# Shaping a minibinder against a bacterial EthD domain-containing protein

The target, an EthD domain-containing protein: MLKFMVVVYRRADLTPEQFRRHFEQVHGPLAKKLPGLRRYVQNYVGADSSRESPGWDAIVELYFDDRAAMEAAWESAEGAASDADLPEFADMARTTWSVVEEVGVLP

The starting 73-residue binder: SAEQERLAFAFRPHAKRFYRILEKAESPEEAELFIELGGKLFKGMMKEAESLGIAEDLTEIAREEAEEFLRSQ

Co-folded model of the target and the binder:
């Protein structure tokens, strides 16, 4: 199982509500169609009165069987459609991603 | 700036992937779809590049990747 994470920053001209609505209701349906995708989770900044905003607006987790499955997903029609939608809600200069290595410290 | 550099850095892999996807098209209809989707992504990133003052940099990257693709044919 391979995990891929995206740290998403909202476009400066969108409110948090506009960002959330598009990401959840428009982008999510496109992204969930990626071939070989096993799990897809959108984590939004939650309410935390004790802290200022962390700067980023969402963290996305995507799971694939392996690197070949993930790369095929990016290069598919569904991958192209998902990528084409990114500028509708994401700051493309700040949004960043990586394959991650999970370490289960507490199993 | 850091934002300018990050946008340019992000753009090149997207441009490379566009040509890999286009190369895999199995019909004129599929190629047209991939061009439409790639165009939408590039337009969105170009709009951000214009606001950051680096539209010419992204245009040059797009040209370089197109030339590399044509050379590989």
């Amino acid at each position: 199982m391979l995990k891929f994470m995206v740290v998403v920053y909202r476009r400066a001209d969108l409110t948090p509500e506009q960002f959330r609505r598009h990401f959840e209701q428009v982008h999510g349906p496109l992204a969930k169609k990626l071939p070989g995708l096993r799990r897809y989770v959108q984590n939004y900044v939650g309410a935390d009165s004790s802290r200022e905003s962390p700067g980023w607006d969402a963290i996305v987790e995507l799971y694939f069987d392996d690197r070949a499955a993930m790369e095929a997903a990016w290069e598919s029609a569904e991958g192209a459609a998902s990528d084409a939608d990114l500028p509708e809600f994401a700051d493309m200069a700040r949004t960043t991603w990586s394959v991650v290595e999970e370490v289960g410290v507490l199993p | 700036s850091a934002e300018q550099e990050r946008l340019a850095f992000a753009f090149r892999p997207h441009a490379k992937r566009f040509y890999r996807i286009l190369e895999k098209a199995e019909s004129p209809e599929e190629a047209e779809l991939f061009i439409e989707l790639g165009g939408k992504l590039f337009k969105g990133m170009m709009k951000e590049a214009e606001s950051l003052g680096i539209a010419e940099d992204l245009t040059e990257i797009a040209r370089e990747e197109a030339e590399e693709f044509l050379r590989s044919q």

The site spans target residues Trp74 to Trp97: a helical stretch with acidic Glu75 and Asp83 among several alanines, a loop around Met92, and a strand carrying Trp97. Binder helix 1 sets Leu7 against the loop and offers Arg17, Arg20 and Lys24 to the acids. Helix 2 lays Leu37, Lys40 and Leu41 along the helical stretch and Met45 against Met92. Throughout, residues numbered above 70 are the target's, and the rest are the binder's.

All structures and binding effects here are computed, so treat them as plausible estimates rather than measurements. Each step alters the running best and is compared with it.

## The loop and its neighbouring helix

Step 1 swaps His14 to Asn and Met45 to Trp, and predicted binding is far weaker. His14 only grazes the target, while Met45 rests on target Met92. The variant has no reliable placement. Tryptophan may be too bulky here, but either swap could be responsible.

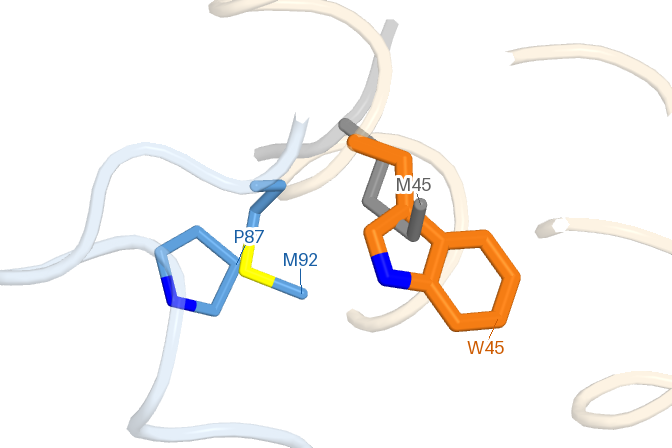
Met45 to Trp, overlaid on the earlier pose near target Pro87 and Met92, with the old side chain gray, the new one orange and target residues blue. Dashes in these pictures mark polar contacts in a single prediction; the discussion ignores those that don't recur across predictions.

Step 2 swaps Glu3 to Val and Leu37 to Ile, giving a far poorer predicted binder with no trustworthy pose. Glu3 is peripheral, but Leu37 covers target Ala80, Ala81 and Ala84. Isoleucine branches nearer the backbone and may fit this shallow surface badly.

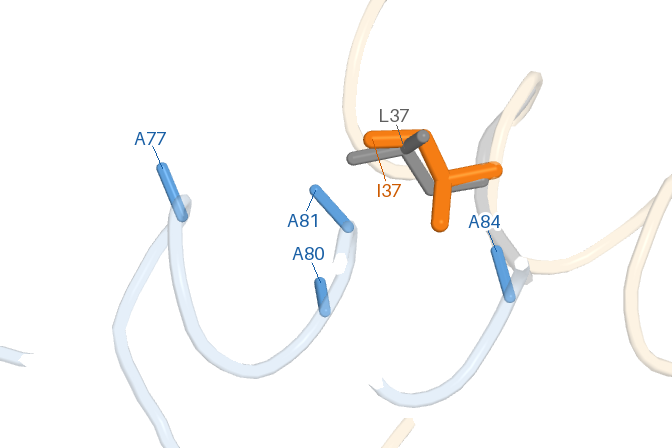
Leu37 to Ile, overlaid on the earlier pose beside target Ala80, Ala81 and Ala84.

Step 3 swaps Arg6 to His and Met45 to Phe, and predicted binding is stronger. Where Arg6 only brushes target Ala93, His6 lies against Arg94 and Thr96 and hydrogen bonds to the Thr95 backbone. Phe45 retains the contact with Met92. The added grip near the strand may help, though credit cannot be divided. Both swaps enter the running best.

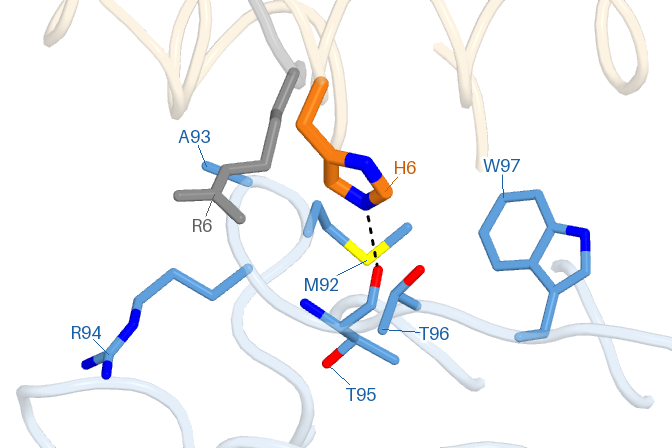
Arg6 to His beside target Arg94, Thr95 and Thr96.

Step 4, Glu3 to Asn with Leu7 to Ala, is computed to be highly unfavorable. In the running best, Glu3 meets target Arg94 and Leu7 covers Met92 and Ala93. The variant cannot be placed with confidence, perhaps because alanine is too short to cover that nonpolar patch.

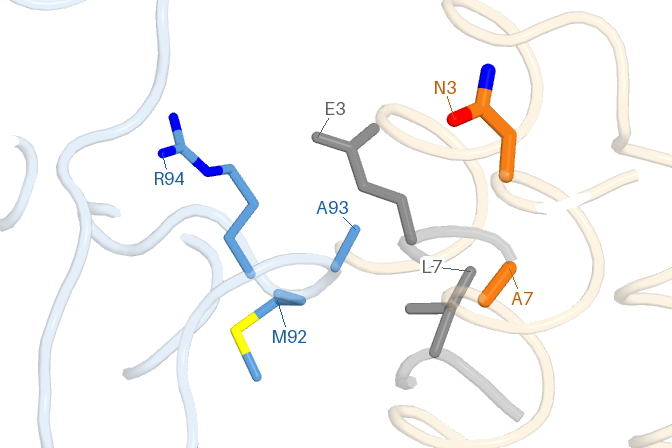
Leu7 to Ala and Glu3 to Asn near target Met92, Ala93 and Arg94.

## Around target Glu75

Step 5 swaps Ile21 to Thr and Phe34 to Val, making a better predicted binder. Ile21 touches target Glu75 and Ala80; Thr21 touches Glu75 and Ser76 and hydrogen bonds to the Glu75 backbone. Val34 gives up Phe34's contact with Ala77, which binder Glu30 picks up. A small hydroxyl-bearing residue plausibly suits this exposed backbone. Both swaps carry forward.

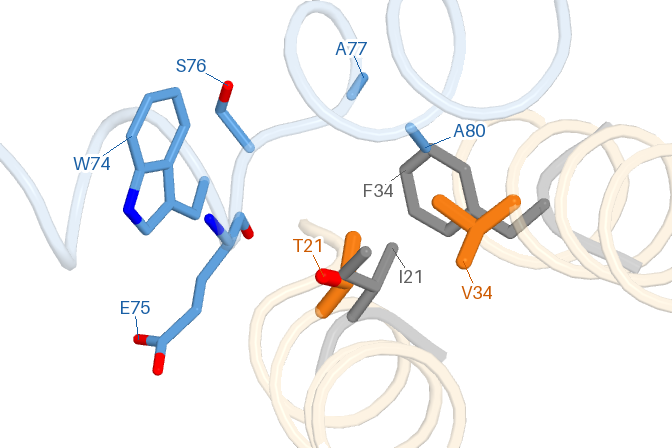
Ile21 to Thr and Phe34 to Val near target Glu75, Ser76 and Ala77.

Step 6 swaps Lys24 to Arg, leaving predicted binding about the same. Both residues form a salt bridge with target Glu75, and arginine's extra reach to Ala72 brings no evident benefit. Lys24 stays.

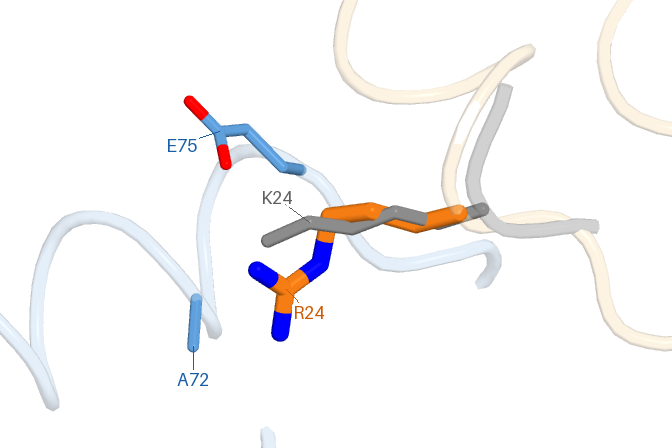
Lys24 to Arg beside target Ala72 and Glu75.

## Between target Asp83 and Trp97

Step 7, His6 to Asn with His14 to Phe, is computed to be roughly neutral. Asn6 keeps only target Ala93, losing the backbone bond to Thr95. Phe14 trades histidine's hydrogen bond to Asp83 for wider packing that includes Leu86 and Trp97. A loss and a gain may cancel, and the pair is set aside.

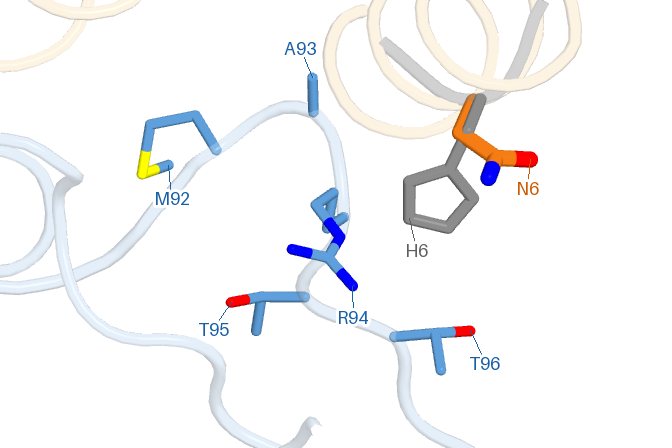
His6 to Asn beside target Ala93, Arg94, Thr95 and Thr96.

Step 8 swaps Arg17 to Lys and Leu52 to Ile, and predicted binding weakens. Lys17 preserves arginine's contact with target Trp74 and its salt bridge to Asp83, while position 52 stays marginal. Binder Pro13 slips off Trp97, but the contacts offer no clear explanation.

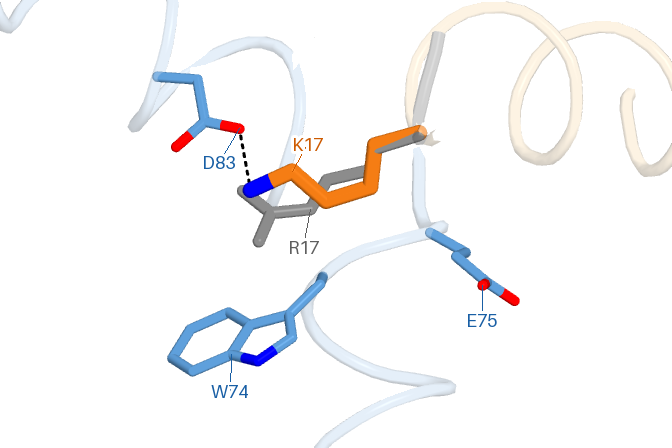
Arg17 to Lys near target Trp74, Glu75 and Asp83.

Step 9 swaps Leu41 to Arg, producing a far poorer predicted binder. Leucine rests against target Asp83 and Pro87; arginine loses Pro87 and forms a salt bridge with Asp83. That bridge probably cannot repay the cost of burying a charge in leucine's place, especially as binder Arg17 already pairs with this acid.

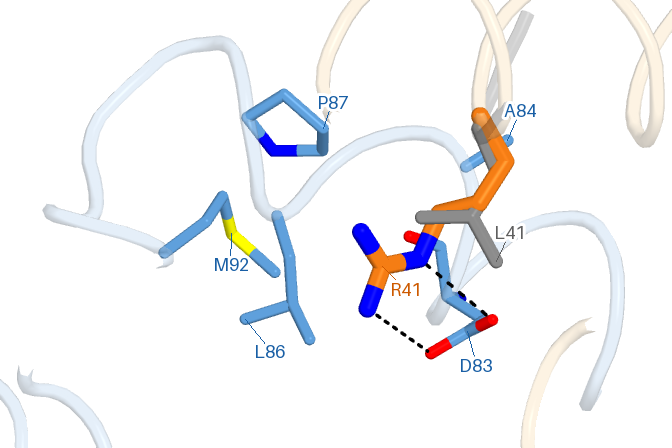
Leu41 to Arg near target Asp83, Ala84 and Pro87.

Step 10, Ala10 to Phe with His14 to Lys, is computed to be unfavorable. Ala10 hardly reaches the target, whereas Phe10 meets Thr96 and Trp97. Lys14 replaces a hydrogen bond to Asp83 with a salt bridge and also touches Trp97, while binder Pro13 loses that contact. Crowding or charge burial may outweigh the additions.

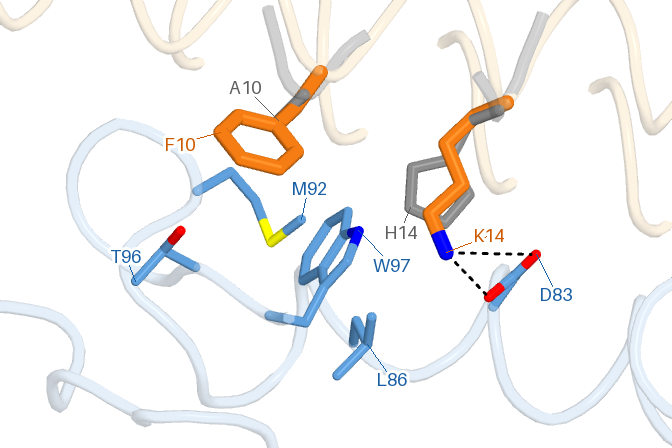
His14 to Lys and Ala10 to Phe near target Asp83, Thr96 and Trp97.

Step 11 swaps His14 to Phe and Lys43 to Gly, and predicted binding strengthens. Phe14 gives up the hydrogen bond but nestles among target Asp83, Leu86, Met92 and Trp97. Position 43 has no lasting target contact either way. Filling this largely nonpolar hollow is the likelier cause, now with His6 retained, unlike in step 7. Both swaps join the running best.

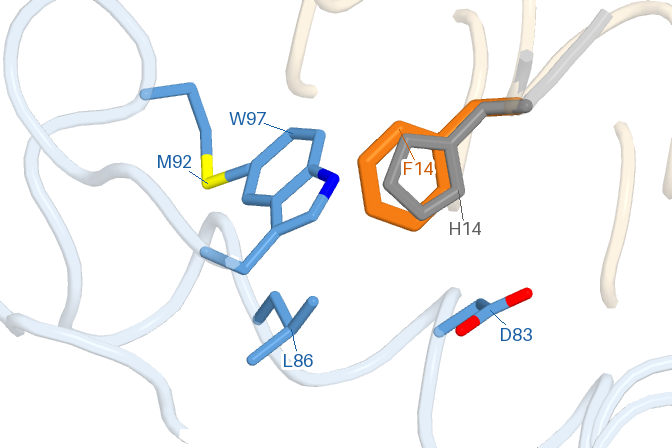
His14 to Phe among target Asp83, Leu86, Met92 and Trp97.

## Along binder helix 1

Step 12 swaps Phe14 to Gly and Thr21 to Arg, yielding a poorer predicted binder. Glycine loses all the ring's contacts. Arg21 exchanges threonine's bond to the target Glu75 backbone for bonds to the Trp74 and Gly79 backbones and a salt bridge with Asp83. The emptied hollow and glycine's flexibility may both cost something.

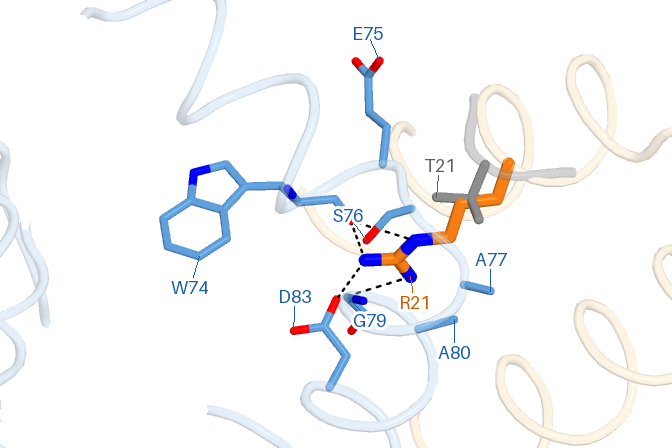
Thr21 to Arg near target Trp74, Glu75, Gly79 and Asp83.

Step 13 swaps His6 to Gln and Ala8 to Leu, with predicted binding essentially unchanged. Gln6 keeps target Ala93 but loses Arg94, Thr95 and Thr96, and position 8 stays off the interface. Histidine's contacts may therefore be dispensable, unless Leu8 compensates indirectly. Neither swap is kept.

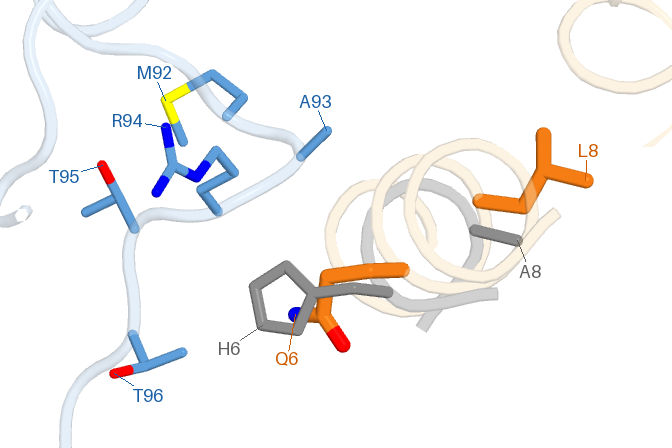
His6 to Gln and Ala8 to Leu, with target Met92 through Thr96.

Step 14, Ala15 to Phe with Thr21 to Arg, is computed to be unfavorable. Neither residue at position 15 holds a target contact. Arg21 makes the same bonds as in step 12, and binder Glu30 and Leu41 again lose target Ala77 and Ala84, respectively. This repetition suggests that arginine disturbs nearby packing, although it is never tried alone.

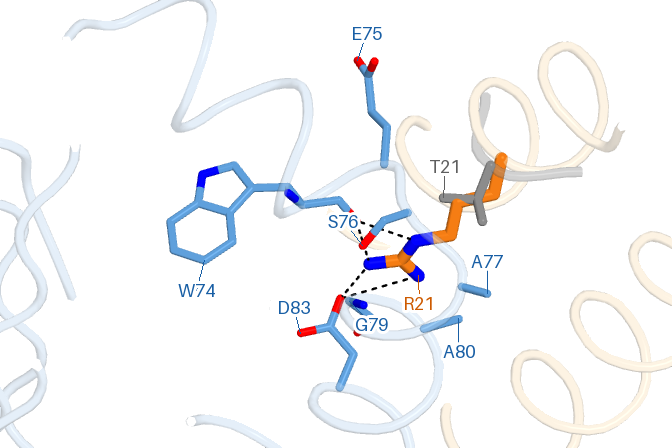
Thr21 to Arg among target Trp74, Glu75, Ala77, Gly79 and Asp83.

Step 15 swaps Pro13 to Val, and the result is a better predicted binder. Pro13 has no stable target contact at this stage, whereas Val13 leans on Trp97, as binder Phe9 now does too. Removing proline may also make the helix more regular. Val13 carries forward.

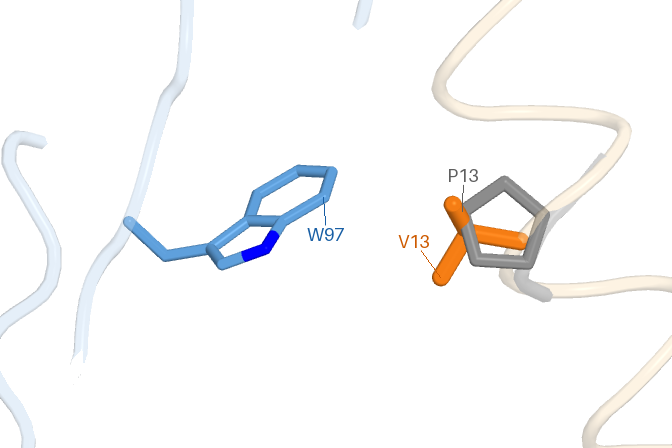
Pro13 to Val beside target Trp97.

## The Met92 loop and the acidic patches

Step 16 swaps Glu48 to Gln, and predicted binding holds about level. Glu48 sits near the like charge of target Asp91 and bonds to the Met92 and Ala93 backbones. Gln48 removes that charge and bonds to the Pro87, Ala90 and Met92 backbones. The contacts do not explain why this brings no gain. Glu48 stays.

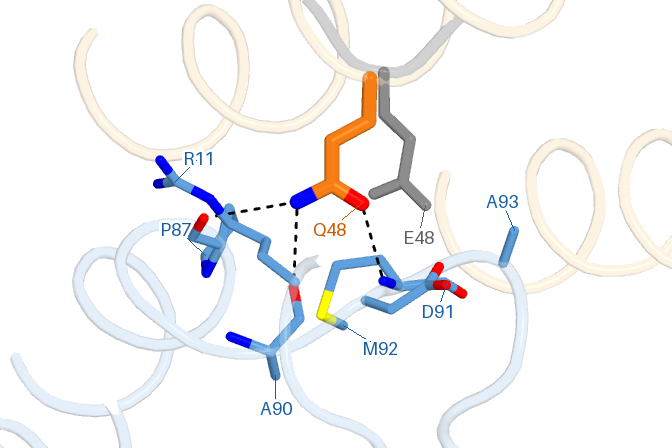
Glu48 to Gln near target Pro87, Ala90, Asp91, Met92 and Ala93.

Step 17 swaps Glu3 to Trp and Leu7 to Ile, and predicted binding is much weaker. No dependable pose remains to compare with Glu3 on target Arg94 and Leu7 on Met92 and Ala93. Tryptophan's bulk or isoleucine's branching could spoil the fit.

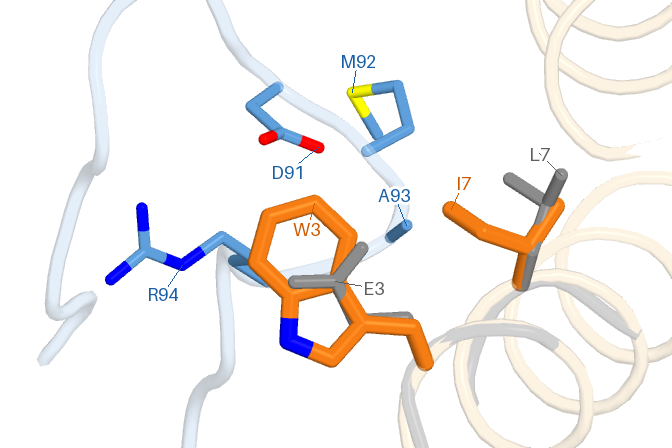
Glu3 to Trp and Leu7 to Ile, overlaid on the earlier pose near target Met92, Ala93 and Arg94.

Step 18, Phe14 to Asn with Leu41 to Arg, is computed to be strongly unfavorable. Asn14 merely skims target Asp83, vacating the hollow, and binder Val13 loses Trp97. Arg41 again pairs with Asp83 but drops leucine's contact with Ala84. Step 9 suggests that arginine alone could account for much of the decline.

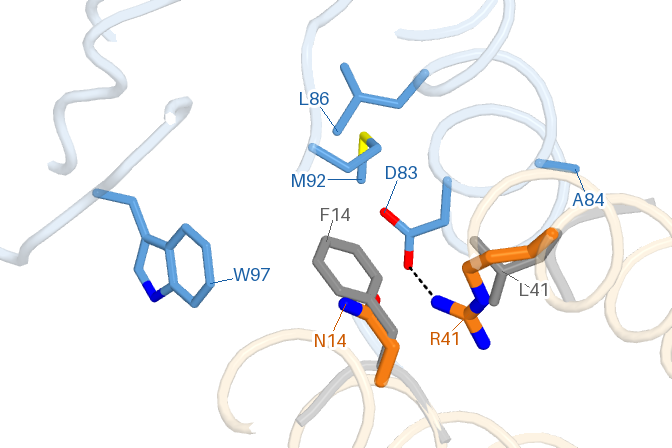
Leu41 to Arg and Phe14 to Asn near target Asp83, Ala84, Leu86 and Trp97.

Step 19 swaps Lys24 to His and Lys40 to Asp, giving a much poorer predicted binder whose placement is uncertain. Lys24 pairs with target Glu75, and Lys40 lies against Ala84 and Glu88. Mostly neutral histidine probably forfeits the salt bridge, while aspartate may repel Glu88.

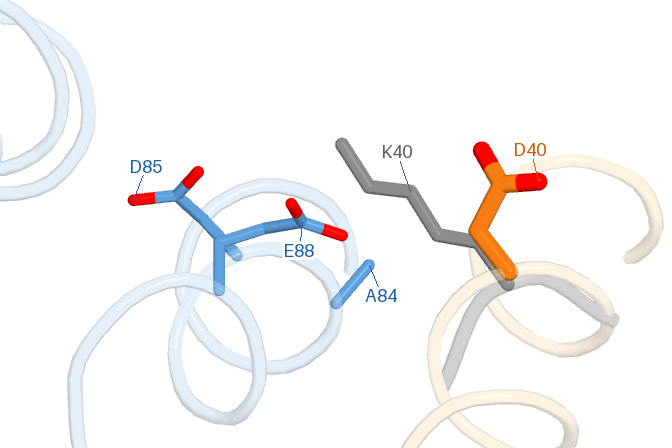
Lys40 to Asp, overlaid on the earlier pose near target Ala84, Asp85 and Glu88.

## The whole interface

The best design overall comes from step 15 and is a far better predicted binder than the start, with a confidently modelled interface. It carries Arg6 to His, Pro13 to Val, His14 to Phe, Ile21 to Thr, Phe34 to Val, Lys43 to Gly and Met45 to Phe.

Its sequence: SAEQEHLAFAFRVFAKRFYRTLEKAESPEEAELVIELGGKLFGGFMKEAESLGIAEDLTEIAREEAEEFLRSQ

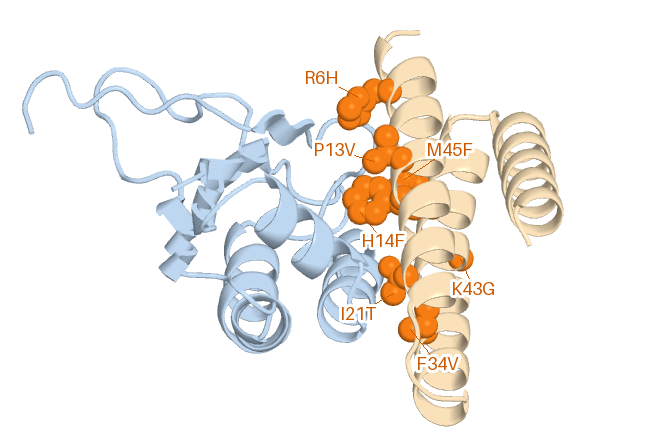
The whole final complex, with the target pale blue, the binder pale orange and side chains that differ from the start as orange spheres.

The predictions favor a nonpolar centre on the binder: Phe14 among target Leu86, Met92 and Trp97, Val13 against Trp97, Leu7 and Phe45 around Met92, and Leu37 and Leu41 along the alanine-rich helix. Among the retained swaps, only Val13 shows its benefit in isolation.

Around that centre, they favor positive side chains facing target acids, with Arg17 at Asp83, Lys or Arg at position 24 beside Glu75, and Lys40 near Glu88, plus a small polar Thr21 by the Glu75 backbone. Binder positions 6 and 48 appear to tolerate other polar residues.

They disfavor arginine at binder position 41 most clearly. Paired swaps also caution against arginine at 21, a small or charged residue at 14, an acid at 40, and reshaping Leu7 or Leu37, although those leucine swaps always coincide with losing Glu3. Every variant that adds another salt bridge to target Asp83 is a poorer predicted binder, so the modelled preference there is for close nonpolar packing around the existing pair.